Minibinder mutations against a Desulfovibrionaceae GAF domain-containing protein

This site on a GAF domain-containing protein from Desulfovibrionaceae mixes two chemistries. Its helices expose leucine, isoleucine and methionine among arginines and acidic residues, so a binder must cover nonpolar surface without stranding charges away from water. Nothing here comes from an assay: all structures and effects on binding are model predictions.

Target sequence: MSEKRKATTSRKELEDRIRTLEEQARLTLDILEMASSLGDFQPSINKLHEPDQILAETGKRIARFVSFHATAFYLVDEQSNDFILRMCEPSVHQEVIRREVTHLIDSGIFAMAIRENRPITVYSQDGNHRLVLHVLATSSRVRGMFVGLTTRAERSISSTLLALLSIVLKNCANAIESFELYQFFYKNRGN

Starting 90-residue minibinder: SVTLREVIMSMTPEEIESLSPAAQAVVRELRRNPDEYEDLFDDFDKTKDPLAFFGELAFVAEDNGIEISAEELLKLVAEIVKLFAEENAQ

Backbone model:
């Protein structure tokens, strides 16, 4: 900025111009952030996040375009091969989600959702809610499961929004795998 | 300061025709009855949140029987936000 080159230019005109440029820059960054969240071209950033931080950020991103009554993330424990609840927002819905997920595992619906690798919608046992399931998987393995809870009275999530959800969750799975690989290398290096 | 409504209403035929047919249909619906979408425009003018805008446009498409992919809708959102930023830079 050459603010002193033209002393006749009013301070108000320069301030207005700066504010306009700052808003344009902010909007451009929002577009780039949105595109990055769909394509995920920043693997070095993913290496810096702990799994629970990755899940929290994923949940915040989802909430910007889909309104779930509650969301939960399960991760696979590599030793037991069990799905372990890692996050539920709001936490008050944790017990309802645990109960429904236990039923879905026991009935084979979790296994079906893993095979489908796309959003799967099922009704809750009492029929008053829908659960949206989506595996957290990379090309190499299953890392977990997303569970979104909606009421049956609410409008169904559009197929377009479910497609965006799937993209975001695939990026989430890749980020978790990147962290696990990073941690594995650092543990072995320290030995 | 130019509003999102003004940006959409001032899109040229050339800008609209550069979009996919589904994205064109969404733009035409917003332009046909902009008063119906006042809350959608106001929400963006306040928040400037492209992901929230994406979510609202997905429902506009569904309500009007417009089959649009996530990729098509993302490109539409990106174009509209780009035009919005350009108009507010002048």
């Amino acid at each position: 900025m050459s603010e002193k080159r033209k002393a006749t230019t009013s301070r108000k005109e320069l301030e207005d111009r700066i504010r306009t440029l700052e808003e344009q820059a902010r909007l451009t960054l929002d577009i780039l952030e949105m595109a990055s969240s769909l394509g995920d071209f920043q693997p070095s950033i993913n290496k810096l996040h702990e799994p629970d931080q990755i899940l929290a950020e994923t949940g915040k991103r989802i909430a910007r375009f889909v309104s779930f009554h509650a969301t939960a993330f399960y991760l696979v424990d590599e030793q037991s091969n069990d799905f372990i609840l890692r996050m539920c927002e709001p936490s008050v819905h944790q017990e309802v989600i645990r109960r429904e997920v236990t039923h879905l595992i026991d009935s084979g619906i979790f296994a079906m959702a893993i095979r489908e690798n796309r959003p799967i919608t099922v009704y809750s046992q009492d029929g008053n809610h829908r659960l949206v399931l989506h595996v957290l998987a990379t090309s190499s393995r299953v890392r977990g499961m997303f569970v979104g809870l909606t009421t049956r009275a609410e409008r169904s999530i559009s197929s377009t929004l479910l497609a965006l959800l799937s993209i975001v969750l695939k990026n989430c799975a890749n980020a978790i795998e990147s962290f696990e690989l990073y941690q594995f290398f650092y543990k072995n290096r320290g030995n | 300061s130019v509003t999102l409504r003004e940006v959409i209403m001032s899109m040229t035929p050339e800008e609209i025709e550069s979009l996919s047919p589904a994205a064109q249909a969404v733009v035409r619906e917003l332009r046909r009855n902009p008063d119906e979408y006042e809350d959608l425009f106001d929400d963006f003018d306040k928040t400037k949140d492209p992901l929230a805008f994406f979510g609202e446009l997905a429902f506009v498409a569904e309500d009007n029987g417009i089959e649009i992919s996530a990729e098509e809708l993302l490109k539409l959102v990106a174009e509209i936000v780009k035009l919005f930023a350009e108009e507010n830079a002048q």

The binder meets the target mainly through helices 5 and 6 and nearby loops. Mutations are always in the binder, and each mutant is compared with the parent sequence, the best design up to that point.

Mutant 1. Asp49Glu + Phe84Ile is predicted to destabilize the complex greatly. In the parent sequence, Asp49 forms a salt bridge with target Arg64, and Phe84 rests on target Leu27. A longer acid or the missing ring could upset these contacts, but the mutant has no reliable pose to inspect.

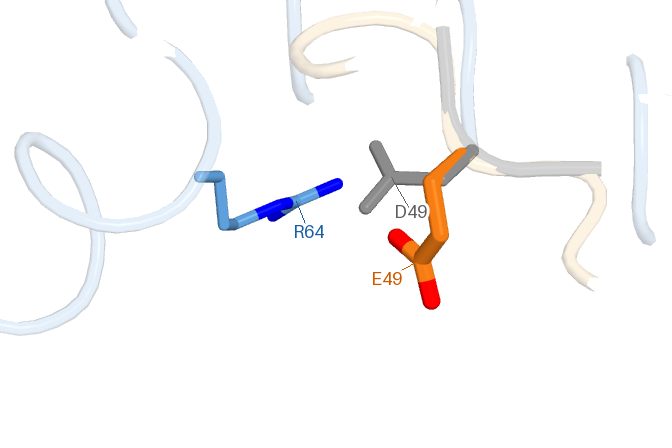
Asp49Glu near target Arg64, with the mutant overlaid on the earlier pose and, as in all close-ups, the old side chain gray, the new one orange and target residues blue. The close-ups each come from a single predicted structure, whose polar contacts are dashed; a bond that most other predictions lack is treated as absent in the text.

Mutant 2. Leu51Phe + Glu62Arg + Ala89Tyr is computed to be strongly unfavorable. Before mutation, Leu51 contacts target Met34 and Arg64, Glu62 lies against Ser158, and Ala89 grazes Thr20 and Gln24. Arg62 might be repelled by nearby target Arg155, though the binding mode is too uncertain to tell.

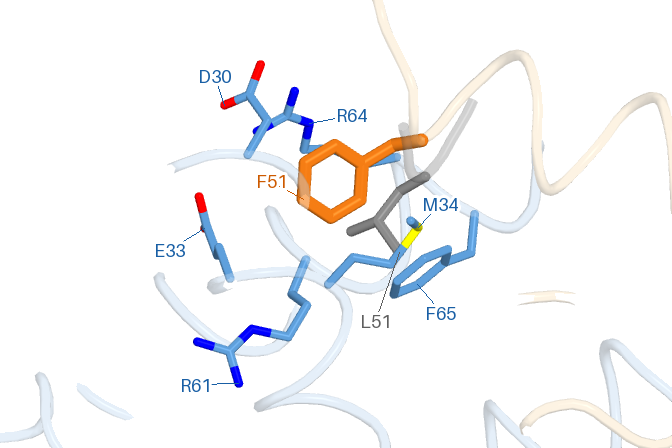
Leu51Phe with target Met34, Arg61, Arg64 and Phe65.

Mutant 3. Leu51Trp + Phe59Asn + Ala70Val is predicted to stabilize the complex greatly and becomes the parent sequence. Trp51 keeps leucine's contacts and adds target Glu33, Arg61, Phe65 and Leu164. Val70 packs against target Leu38, Thr160, Ala163 and Leu164, surface that alanine hardly reached. Asn59 stays on target Arg155 but leaves Leu161. Fuller nonpolar packing is a plausible cause, although no mutation is tested alone.

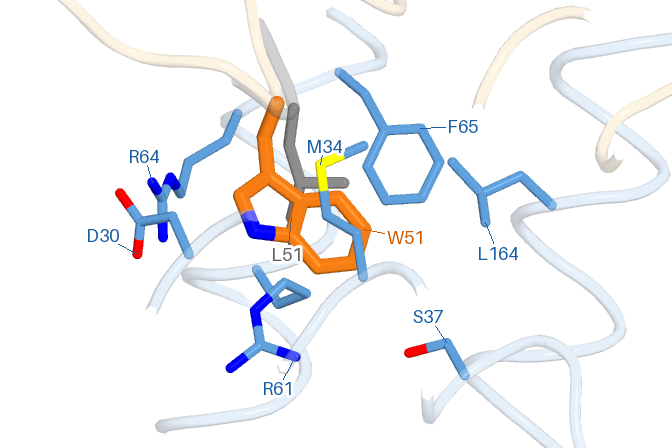
Leu51Trp with target Met34, Arg61, Arg64, Phe65 and Leu164.

Mutant 4. Ala52Tyr + Phe54Glu + Ala78Met is computed to be highly unfavorable, and no dependable pose emerges. In the parent sequence, Ala52 shares a backbone hydrogen bond with target Arg64, Ala78 skims Ile31, and Phe54 covers Met34, Thr160, Leu161 and Leu164. Burying a carboxylate on that largely nonpolar patch is a likely cost.

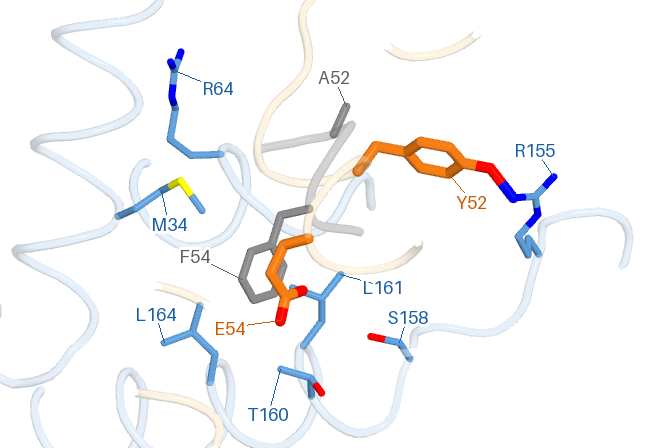
Phe54Glu and Ala52Tyr with target Met34, Arg64, Thr160, Leu161 and Leu164.

Mutant 5. Ala52Gly + Leu74Lys is computed to be neutral. Gly52 preserves the bond to target Arg64, which needs only the backbone. Lys74 retains target Leu38 but gives up Met34 and Ala35, and binder Val70 loses Leu38. That packing appears dispensable here.

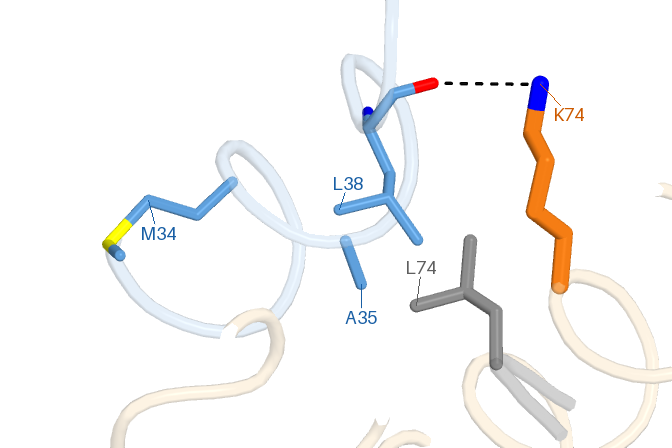
Leu74Lys with target Met34, Ala35 and Leu38.

Mutant 6. Phe54Leu + Leu73Ser leaves predicted stability about the same. Of phenylalanine's partners, Leu54 keeps only target Met34, while position 73 still just brushes target Thr160. Binder Pro50 and Ala58 pick up Met34 and Thr160, respectively, perhaps compensating for the smaller side chain.

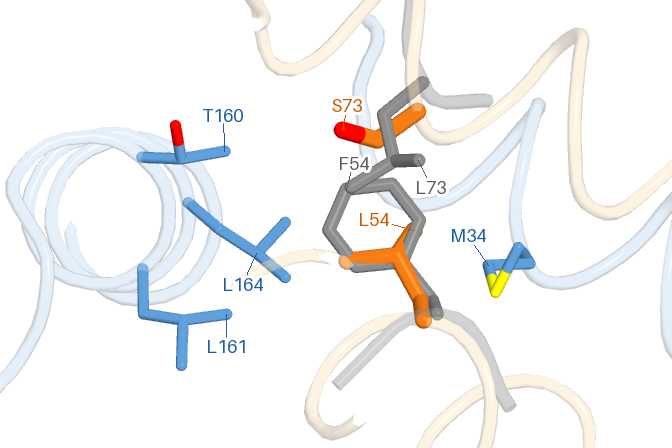
Phe54Leu and Leu73Ser with target Met34, Thr160, Leu161 and Leu164.

Mutant 7. For Glu62Asp + Glu71Phe + Leu73Phe, the prediction is a large destabilization. Yet Asp62 adds a salt bridge to target Arg155, Phe71 reaches Leu38 and Ile167, and Phe73 settles on Thr160. Elsewhere, binder Pro50 loses target Ile31 and binder Val70 loses Thr160. The rings may disturb existing packing, but the contacts do not explain so large a penalty.

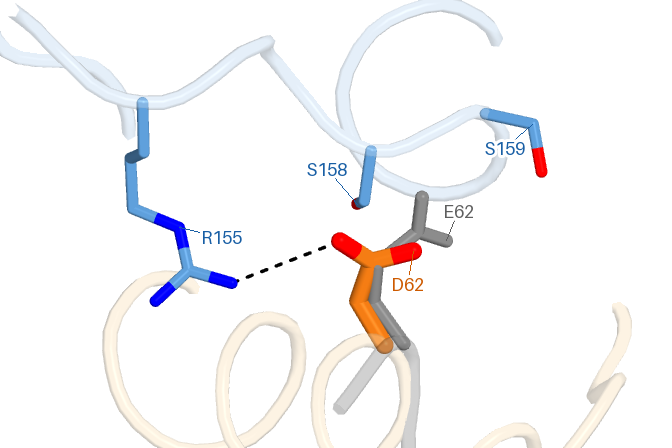
Glu62Asp with target Arg155, Ser158 and Ser159.

Mutant 8. Asn59His + Ile68Val + Leu73Ser is computed to be very unfavorable. His59 still touches target Arg155, Val68 keeps the backbone hydrogen bond to Thr160, and Ser73 remains marginal. Binder Trp51 loses target Arg61, but these modest changes leave the result unexplained.

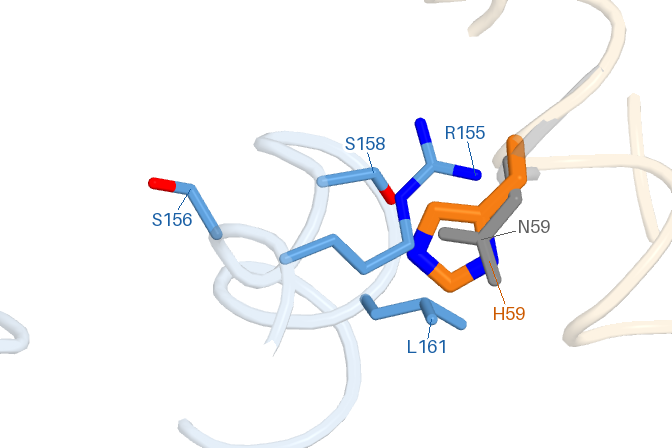
Asn59His with target Arg155, Ser156, Ser158 and Leu161.

Mutant 9. Lys48Ser + Ile68Val + Val81Ile has essentially no predicted effect. Ser48 loses contact with target Glu23 but keeps the backbone bond to Arg26. Val68 still bonds to target Thr160, and Ile81 covers Leu27 and Ile31 as valine did. With Val68 and Ser73 each appearing in a neutral mutant, suspicion for mutant 8 falls on His59 or the combination.

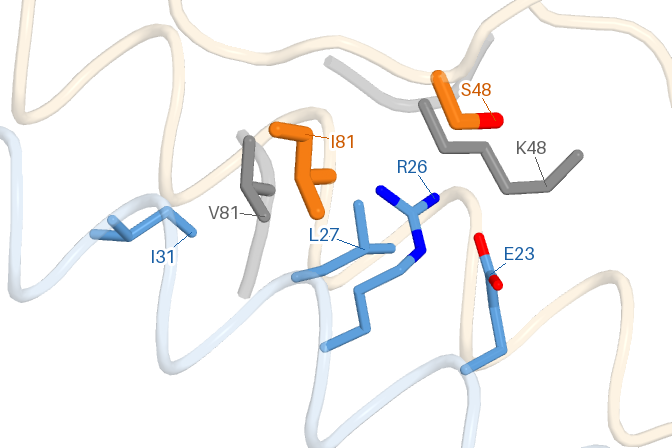
Lys48Ser and Val81Ile with target Glu23, Arg26, Leu27 and Ile31.

Mutant 10. Ala52Asp + Asn59Glu is predicted to destabilize the complex. Asp52 maintains the backbone bond to target Arg64, while Glu59 only grazes Arg155, which asparagine packed against. Neither acid gains a salt bridge, so both may bring a desolvation cost with little return.

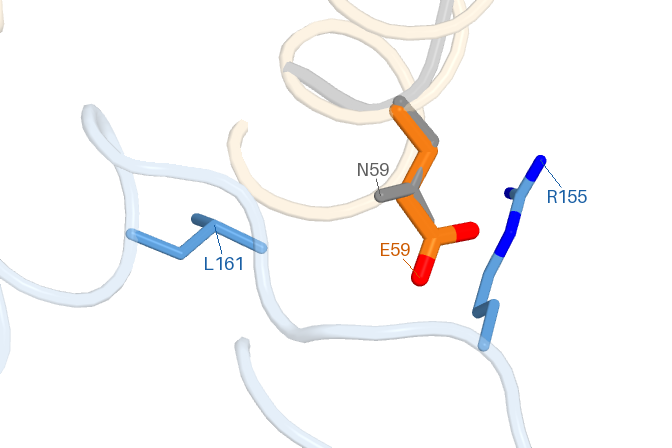
Asn59Glu with target Arg155 and Leu161.

Mutant 11. Ile16Val + Trp51Leu + Leu74Val is computed to make little difference. Leu51 holds target Arg61, Arg64 and Phe65 but loses Glu33, Met34 and Leu164. Val74 loses steady contact, position 16 has none either way, and binder Lys48 releases target Glu23 and Arg26. The contacts do not explain this tolerance, which cautions against crediting tryptophan alone for mutant 3.

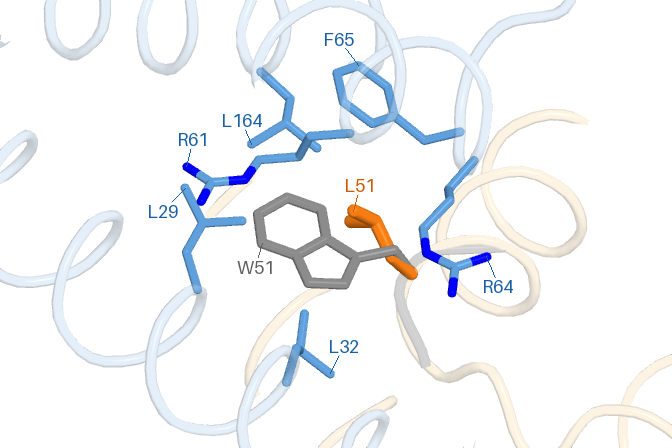
Trp51Leu with target Arg61, Arg64, Phe65 and Leu164, the old binder overlaid on the new pose.

Mutant 12. Glu71Asp + Ala78Glu is predicted neither to stabilize nor to destabilize the complex. Asp71 drops a faint contact with target Leu38, and Glu78 leans on Ile31, which alanine scarcely met. Both positions probably lie at the rim, where charges can stay hydrated.

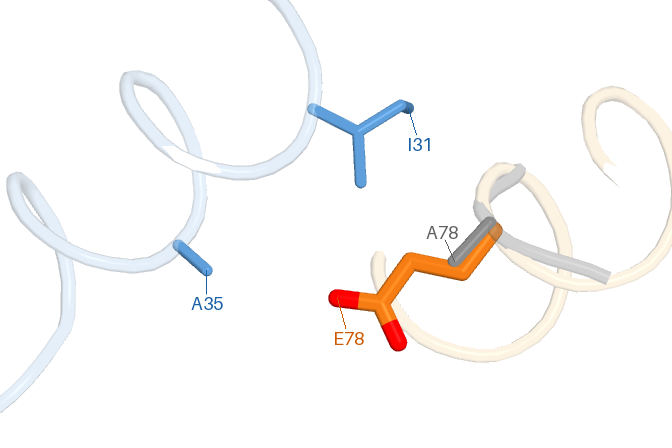
Ala78Glu with target Ile31 and Ala35.

Mutant 13. Glu62Asp + Leu73Met is computed to be favorable and is carried forward as the parent sequence. Asp62 retains target Ser158 and adds the Arg155 salt bridge, apparently better placed on the shorter side chain. Met73 makes no lasting target contact, while binder Ala58 gains target Thr160. The bridge is an attractive explanation, though it was not enough in mutant 7, whose phenylalanines now look more suspect.

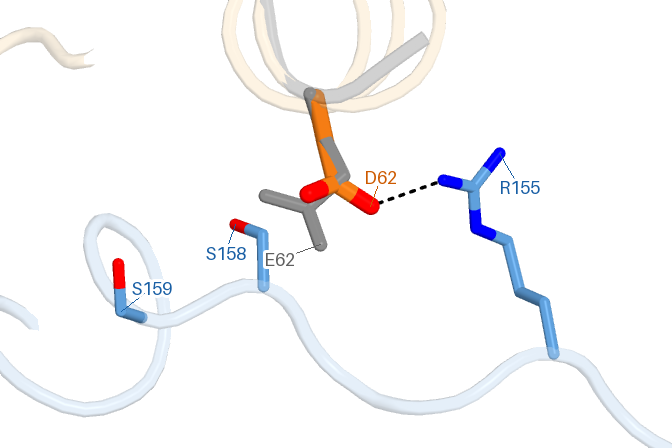
Glu62Asp with target Arg155, Ser158 and Ser159.

Mutant 14. With Ser10Ala + Pro13Asp + Asn88Arg, computed stability is about unchanged. Positions 10 and 13 make no steady target contact. Arg88 trades a slight touch on target Thr20 for a salt bridge to Glu23, while binder Ala89 loses its backbone bond to target Arg17. These peripheral changes may cancel.

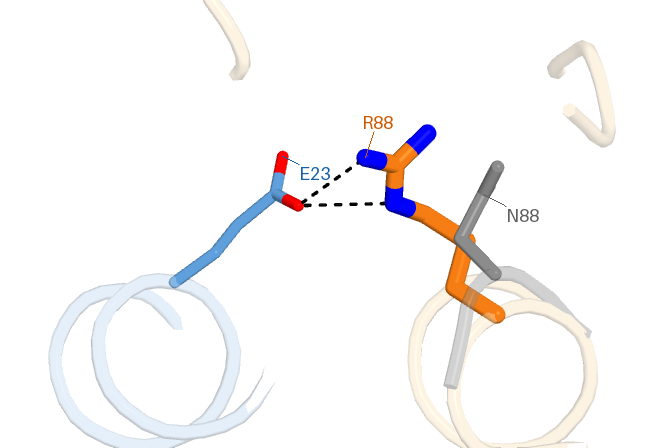
Asn88Arg with target Glu23.

Mutant 15. Val70Tyr + Leu74Thr is computed to be unfavorable. Tyr70 keeps target Ala163 and Ile167 but loses Leu38 and Leu164. Thr74 also loses Leu38, retaining Met34 and Ala35. Since position 74 has tolerated other substitutions, a poor fit of the large tyrosine ring is the likelier cause.

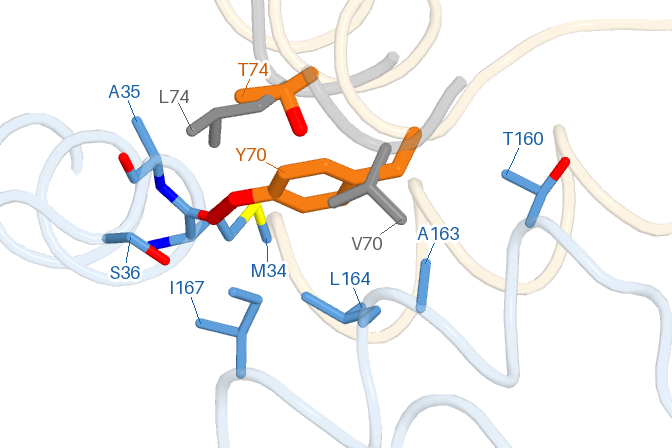
Val70Tyr and Leu74Thr with target Met34, Ala35, Ala163, Leu164 and Ile167.

Mutant 16. Lys48Thr + Val70Thr + Phe84Ala is predicted to weaken the complex. Thr48 forfeits the salt bridge to target Glu23 and the backbone bond to Arg26. Thr70 hydrogen-bonds to the target Thr160 backbone but loses Ala163 and Ile167, suggesting that a hydroxyl poorly replaces valine's methyl. Ala84 gives up a weak touch on target Leu27, and binder Asp62 loses its salt bridge, so the cost may be shared.

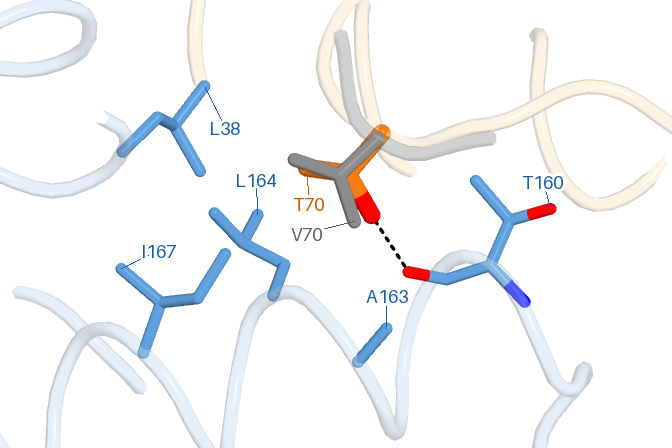
Val70Thr with target Leu38, Thr160, Ala163, Leu164 and Ile167.

Mutant 17. Lys48Asn + Trp51Gln + Val81Glu is predicted to destabilize the complex severely. Asn48 disengages from target Glu23 and Arg26, and Glu81 from Leu27 and Ile31. Gln51 keeps target Arg64 and bonds to the Leu38 backbone, but abandons Met34, Arg61, Phe65, Leu164 and Val168. Making two nonpolar contact residues polar probably accounts for much of the loss.

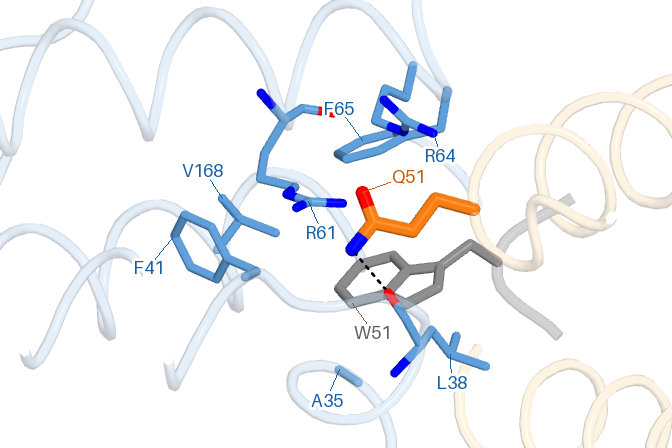
Trp51Gln with target Leu38, Arg61, Arg64, Phe65 and Val168.

Mutant 18. Ala52Gln + Asn88Arg is computed to be neutral. Gln52 preserves the backbone bond to target Arg64. Arg88 loses asparagine's faint contact with target Thr20 and finds no steady partner, so its salt bridge in mutant 14 seems unreliable.

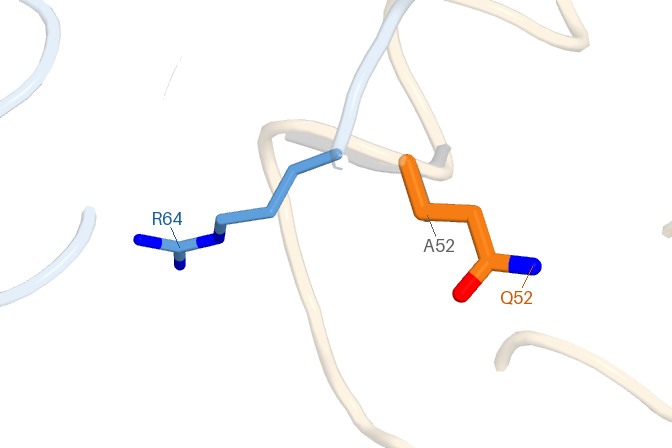
Ala52Gln with target Arg64.

The best design is mutant 13, carrying Leu51Trp + Phe59Asn + Glu62Asp + Ala70Val + Leu73Met. Its interface is modelled with confidence, and it is predicted to bind far better than the starting design.

Final sequence: SVTLREVIMSMTPEEIESLSPAAQAVVRELRRNPDEYEDLFDDFDKTKDPWAFFGELANVADDNGIEISVEEMLKLVAEIVKLFAEENAQ

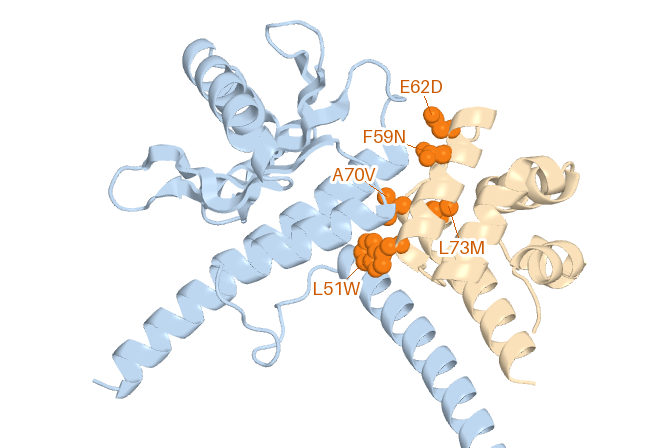
The whole final complex, with the target pale blue, the binder pale orange and side chains that differ from the start as orange spheres.

The predictions favor a nonpolar center with polar contacts around it, though each preference is inferred from combined mutations. Binder position 51 suits tryptophan, or leucine, against target Arg61, Arg64 and Phe65. Position 54 suits phenylalanine or leucine near target Met34, position 70 a compact valine among target Leu38, Ala163, Leu164 and Ile167, and position 81 valine or isoleucine over target Leu27 and Ile31.

At the edges, the favored binder pairs Asp49 with target Arg64 and places Asp62, Asp63 and a neutral Asn59 at target Arg155. Binder positions 52 and 68 bond through their backbones to target Arg64 and Thr160, respectively, and allow some variation, as do 74, 78 and 88. The predictions argue against polar residues at binder positions 51, 54, 70 and 81, histidine or glutamate at 59, tyrosine at 70, and phenylalanines together at 71 and 73.